Biochemist: An arginine on one of the target's helices faces a pair of aspartates from our minibinder. The target is a MarR family winged helix-turn-helix transcriptional regulator from Massilicoli timonensis.

Target: MDKLALHTLLFRITQLQKAHLRPRMRSCDLTQGQPKVLHYLAKHAPCRQIEIARSCNIEAATASKLLDNMEAKGLICREAVPSDKRAVAVVMSEQGKQAFMKWQSRYREVEQIACRGFDESEKALLWNLLERVYENLQEAAVEEDAHA

Starting binder: SISRSDLRRLLAELEAFLRKFRGEEDENEKAALVDILFDKASIFLAQYSEYEEVDELMRLVKRLDEAEMSQDFDAVEDIVEEMIEAVERILRSQ

The predicted pose of the binder on its target:
């Protein structure tokens, strides 16, 4: 089999990973976008809705509806900010923390499928090389924006 | 130029999506249909991303993703209709 170009390989890996993740997301009673918000909140809560919209690269109106749905499901809470009573902070609820942990477990199952037959040395090398690719592309994008 | 057979294939997928989507009442199944269409449209756009003719379609695919995140299934239907029109415009221009 001929070796695929790097960009084609990355694209196909991404599509296949998504195909494995979708049924697992639904099995956690999560819908599109909700895992991404939970990931952000795990690292950055309490945070404002605008910060979530920016991090997820979505419109403010989309973020508002996504968060409304998550609050209705009991995954997040909105709280007043003590220093600015008009501002609202978003945090994970206890139910949201449990859903996030369940999601992480299901996400790890897909990683195990993808890395089947790899030893620990091979996985460490793979993670390192992929992180370096990510950092190089991210730095290049920042430099291009600075010169725009 | 963009392959006419690829354009017709995408058009057929968009039309088949609408028929299935309009007949589906379960929101989880509606979301699953959107996921499949999103993947097919993304594959097409990855192949033709350098062509200005697909700029509108690229914007519509981003709106489709956001509509699914909002669970705004009426908006999904409207966006796919716009995608059909965008593909038809490309076919007519070639």

Structural biologist: That is the target's R22, paired with binder D35 and D39. All structures and outcomes here are computed predictions, not measurements.

Biochemist: Take D65G with M69Q. In the binder's third helix, D65 hydrogen-bonds to target Q32, and M69 lies against target Q32, G33 and I58.

Structural biologist: The candidate ranks lower, so we keep the starting design. No reliable pose emerges; losing the hydrogen bond or the greasy methionine could be responsible.

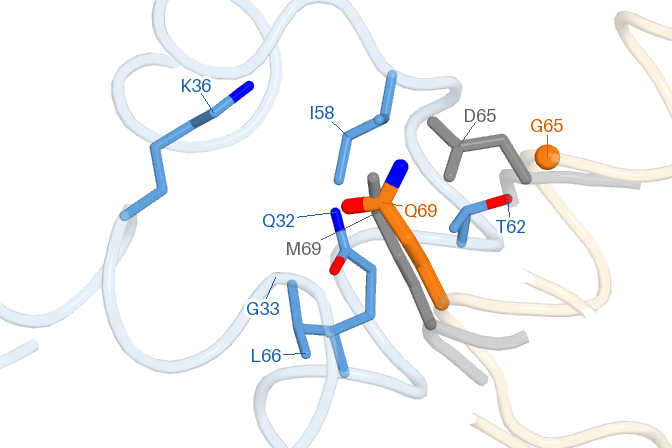
M69Q and D65G near target Q32, G33 and I58, with old side chains gray, new ones orange and target residues blue. In every panel, a dashed line is a polar contact in that particular model; the discussion ignores those that don't recur across predictions.

Biochemist: What about F38Y and S70A? F38, in the second helix, grazes target K18; S70 rests on target K65.

Structural biologist: Predicted binding is stronger, making this the incumbent. The contacts stay the same and don't explain it, though alanine generally suits a helix better than serine.

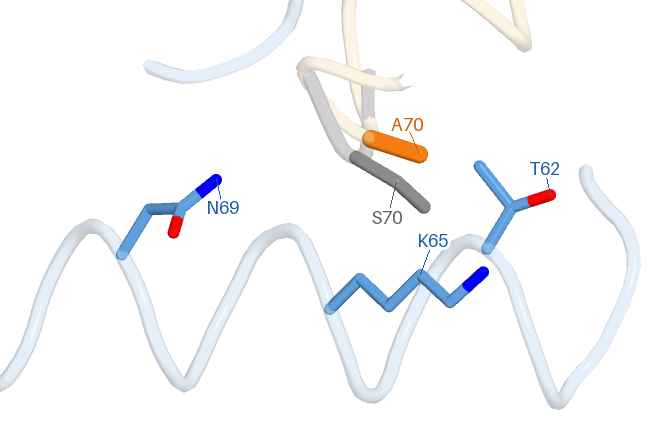
S70A beside target T62, K65 and N69.

Biochemist: And V34L with D65E? V34 has no lasting target contact, and D65 hydrogen-bonds to target Q32.

Structural biologist: This ranks higher and is carried forward. L34 brushes target R22, and E65 forms a salt bridge with target K18, while binder D39 loses its bridge to R22. Glutamate's extra reach may be what helps.

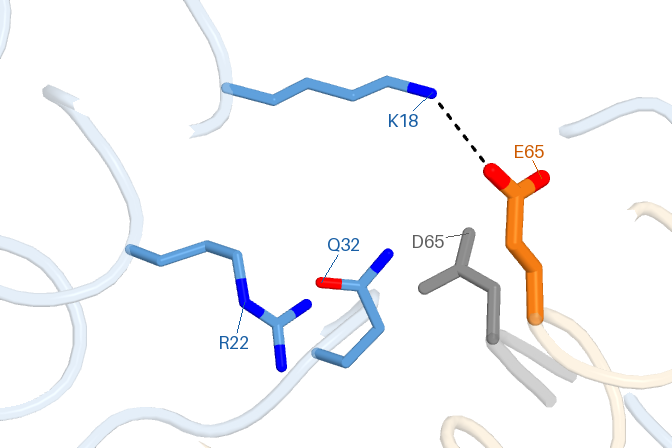
D65E with target K18, R22 and Q32.

Biochemist: Then D39V and S49V? D39 now lacks a steady partner, and S49, in a loop, skims target H7.

Structural biologist: The pair is predicted to improve binding, and both stay. V39 packs against target A19 and R22, V49 against target F11. Binder A46 shifts from F11 toward target Q15 and gains a backbone hydrogen bond to target R12, though binder K62 and E66 lose hydrogen bonds. Covering nonpolar surface plausibly outweighs those losses.

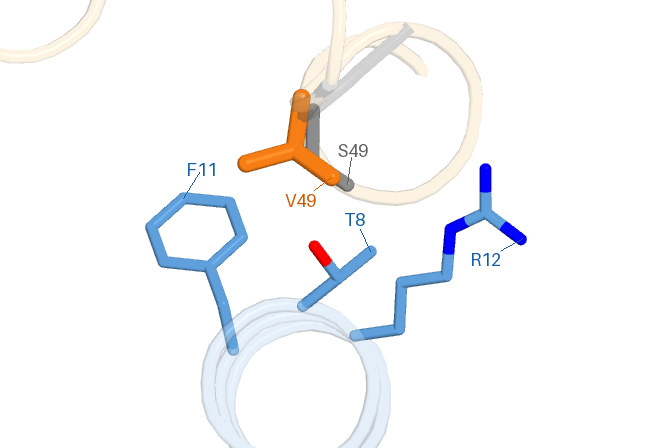
S49V near target T8, F11 and R12, with the old binder overlaid on the new pose.

Biochemist: How about M58F and A70S? Binder M58 touches target F11, and A70 touches target K65.

Structural biologist: The ranking is essentially unchanged, so the incumbent stands. Both contacts persist, and binder E66 regains its hydrogen bond to target T62. Both swaps seem tolerated, unless they offset each other.

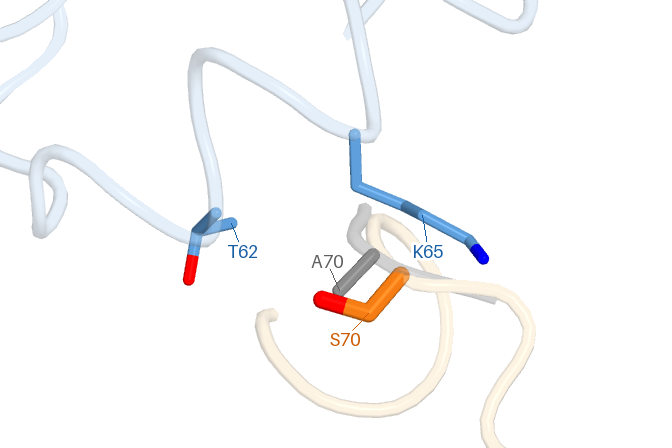
A70S beside target T62 and K65.

Biochemist: Consider S42N with E65K. S42 sits against target Q15, and E65 pairs with target K18.

Structural biologist: This candidate is predicted to bind much more weakly. N42 still meets Q15, but K65 puts a positive charge near K18, and binder Y38 loses contact with that lysine. Repulsion is the likely cause, although this pair alone can't establish it.

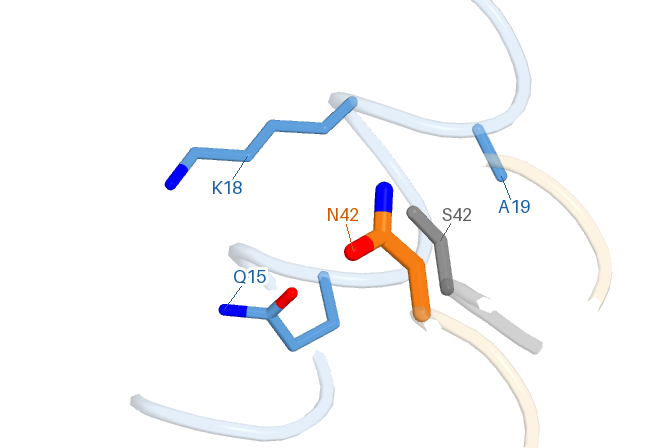
S42N among target Q15, K18 and A19.

Biochemist: What of E50P and A70L? Loop residue E50 touches target T8 and forms a salt bridge with target R12; A70 rests on target K65.

Structural biologist: They rank far lower. P50 keeps T8 but cannot pair with R12, and L70 spreads across target T62 and K65. Binder L45 and A46 also lose packing, so proline's rigidity or leucine's bulk may unsettle the fit.

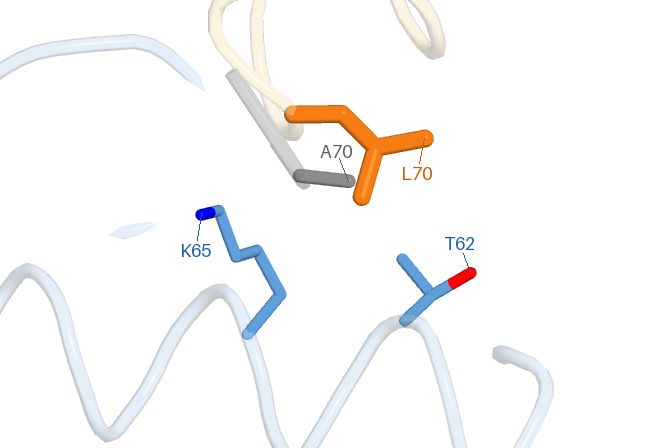
A70L against target T62 and K65.

Biochemist: And A31L with M58I? A31 lies at the fringe of target R22 and R26; M58 contacts target F11.

Structural biologist: The candidate is predicted to bind more tightly and becomes the incumbent. Binder L31 grazes target T31, binder I58 stays on F11, and binder E66 hydrogen-bonds to target T62. That bond also appears without any gain in rank, so the contacts leave the cause unclear.

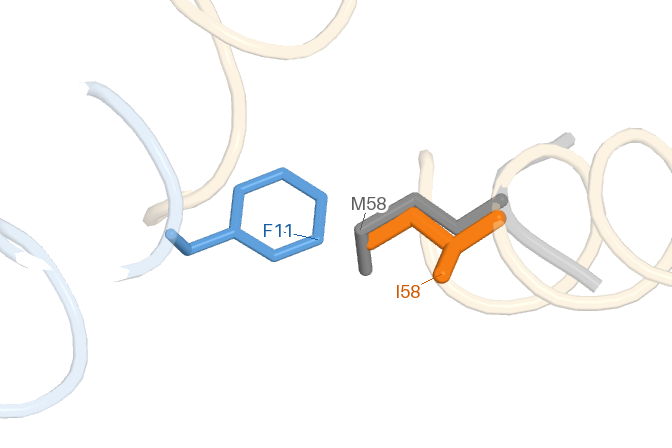
M58I next to target F11.

Biochemist: What do V39L and I43M do? V39 nestles against target A19 and R22, while I43 just reaches target L16 and A19.

Structural biologist: Predicted binding is far weaker. L39 only skims A19, M43 only skims L16, and binder E50 loses its salt bridge to target R12. The longer side chains may keep the helices from seating closely.

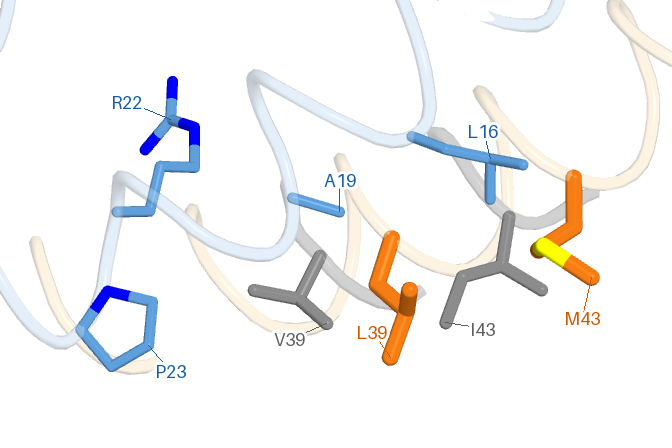
V39L and I43M facing target L16, A19 and R22.

Biochemist: Take A32D with S42N. Binder A32 lightly touches target R26, and S42 contacts target Q15.

Structural biologist: That ranks lower, even though D32 forms a salt bridge with R26. N42 stays on Q15, but binder V39 slips off target R22. Perhaps an exposed charge pair gains too little to offset disturbed packing.

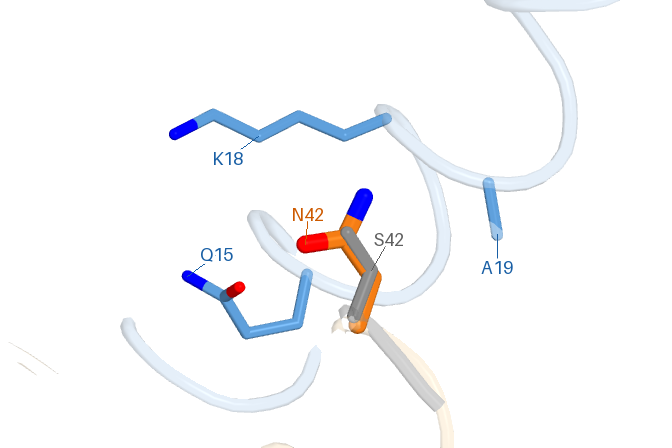
S42N with target Q15, K18 and A19.

Biochemist: And E24G with E53A? Neither glutamate, one in a loop and one in the third helix, has a steady target contact.

Structural biologist: Predicted binding holds about level, and neither mutation is kept. The replacements stay clear of the target too, which probably explains it.

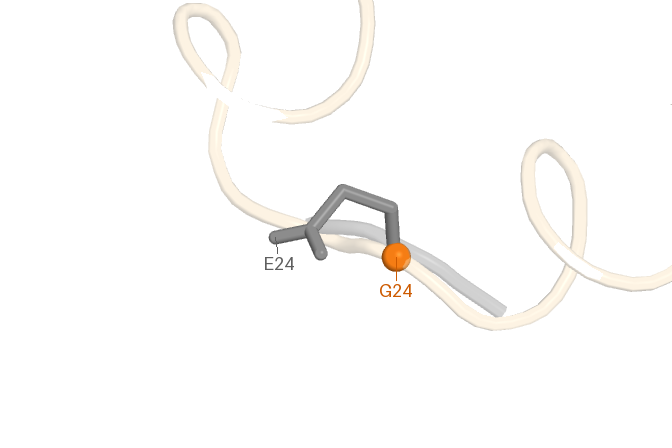
E24G, with no target residue close enough to draw.

Biochemist: Suppose the noncontacting E24 becomes glycine alongside S42N, where serine meets target Q15?

Structural biologist: The candidate roughly ties with the incumbent, which remains. G24 touches nothing on the target, and N42 keeps Q15. Asparagine thus looks tolerated, pointing to E65K and A32D as the likelier causes of those earlier declines.

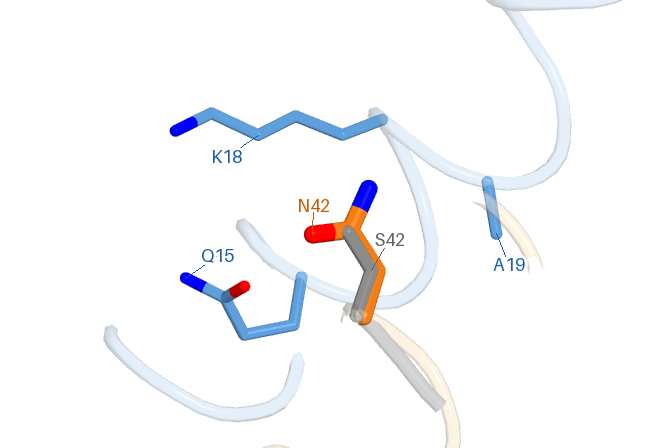
S42N near target Q15, K18 and A19.

Biochemist: How about D35Y and S42W? D35 packs against target R22 and R26 and forms salt bridges with both; S42 touches target Q15.

Structural biologist: They are predicted to impair binding severely. Y35 lies over target R22, P23 and R26 without the salt bridges. W42 hydrogen-bonds to Q15 and reaches target K18, A19 and R22, but binder V39 and A46 lose packing. Lost charge pairing and wedging by tryptophan could both contribute.

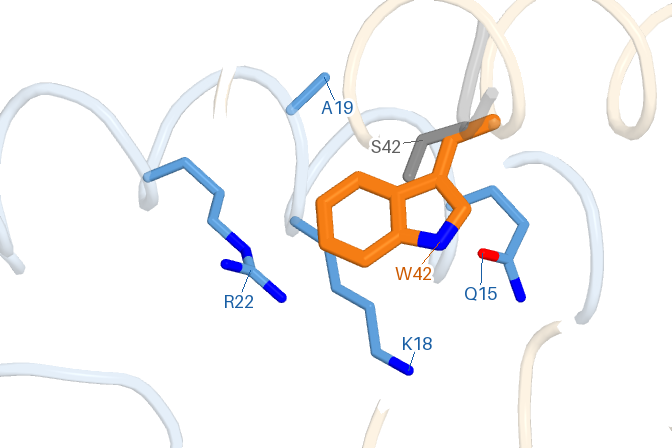
S42W among target Q15, K18, A19 and R22.

Biochemist: Then A46Y and E68F? A46 fits against target R12, Q15 and L16, its backbone bonded to R12. E68 pairs with target R22 and touches target Q32.

Structural biologist: The ranking falls steeply. Y46 contacts target F11 instead, F68 retains only Q32, and binder V39, S42 and V49 lose contacts. Tyrosine probably overfills alanine's space, and phenylalanine cannot replace the salt bridge.

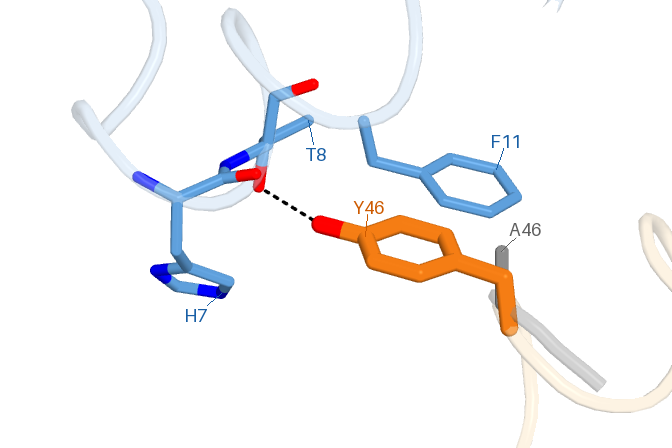
A46Y near target H7, T8 and F11, with the old binder overlaid on the new pose.

Biochemist: What about S42D with L45I? S42 lies on target Q15, and L45 on target F11.

Structural biologist: Much weaker binding is predicted. D42 hydrogen-bonds to Q15 and touches target K18, while I45 meets F11 and Q15. These contacts don't account for the drop; burying a charge or adding a beta-branched residue to the helix might.

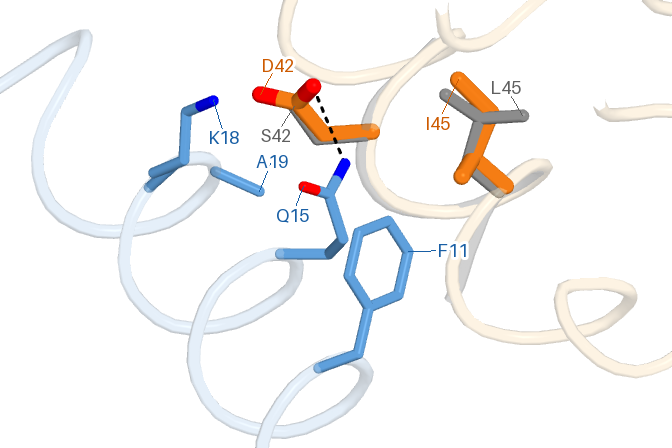
S42D and L45I with target F11, Q15 and K18.

Biochemist: And D35Q with E68W? D35 forms salt bridges with target R22 and R26; E68 pairs with R22 and touches target Q32.

Structural biologist: This ranks far below the incumbent. Q35 still touches both arginines, and W68 covers target R22, M25 and Q32, but the salt bridges are gone. Packing apparently cannot substitute for negative charge here.

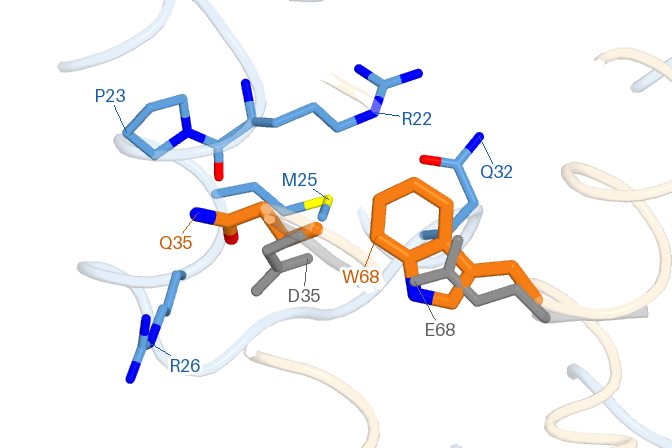
D35Q and E68W around target R22, M25, R26 and Q32.

Biochemist: Which design comes out best overall?

Structural biologist: The one carrying A31L, V34L, F38Y, D39V, S49V, M58I, D65E and S70A. It ranks far above the start, with a confidently predicted interface.

Final binder: SISRSDLRRLLAELEAFLRKFRGEEDENEKLALLDILYVKASIFLAQYVEYEEVDELIRLVKRLEEAEMAQDFDAVEDIVEEMIEAVERILRSQ

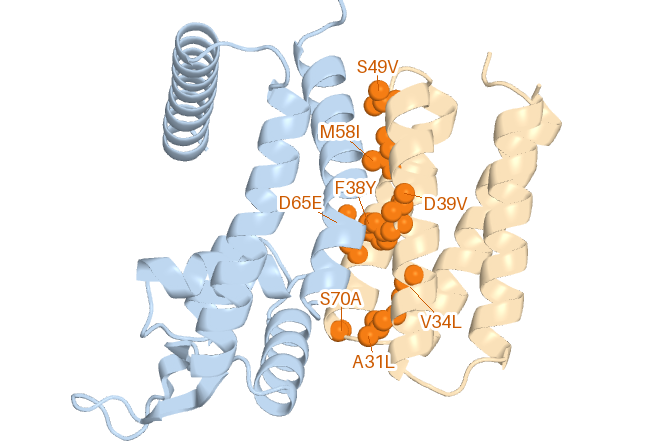
The final complex, target pale blue and binder pale orange, with side chains that differ from the start as orange spheres.

Biochemist: So what does this target want?

Structural biologist: The predictions favor acids facing its basic residues: binder D35 at target R22 and R26, E68 at R22, E65 at K18 and E50 at R12. They favor nonpolar packing too, with binder L45, V49 and I58 around target F11, and binder M69 over the target's Q32, G33, I58 and T62. Where the second helix lies against the target, compact side chains fare best: binder V39, A46, and serine or asparagine at 42. Binder position 70 accepts alanine or serine.

Since the mutations come in pairs, individual blame is tentative. Still, the predictions argue against bulk at binder positions 39, 42, 46 and 70, proline at 50, lysine at 65, and neutralizing 35 or 68. Nor is every extra acid welcome: candidates with aspartate at binder position 32 or 42 rank lower despite new polar contacts.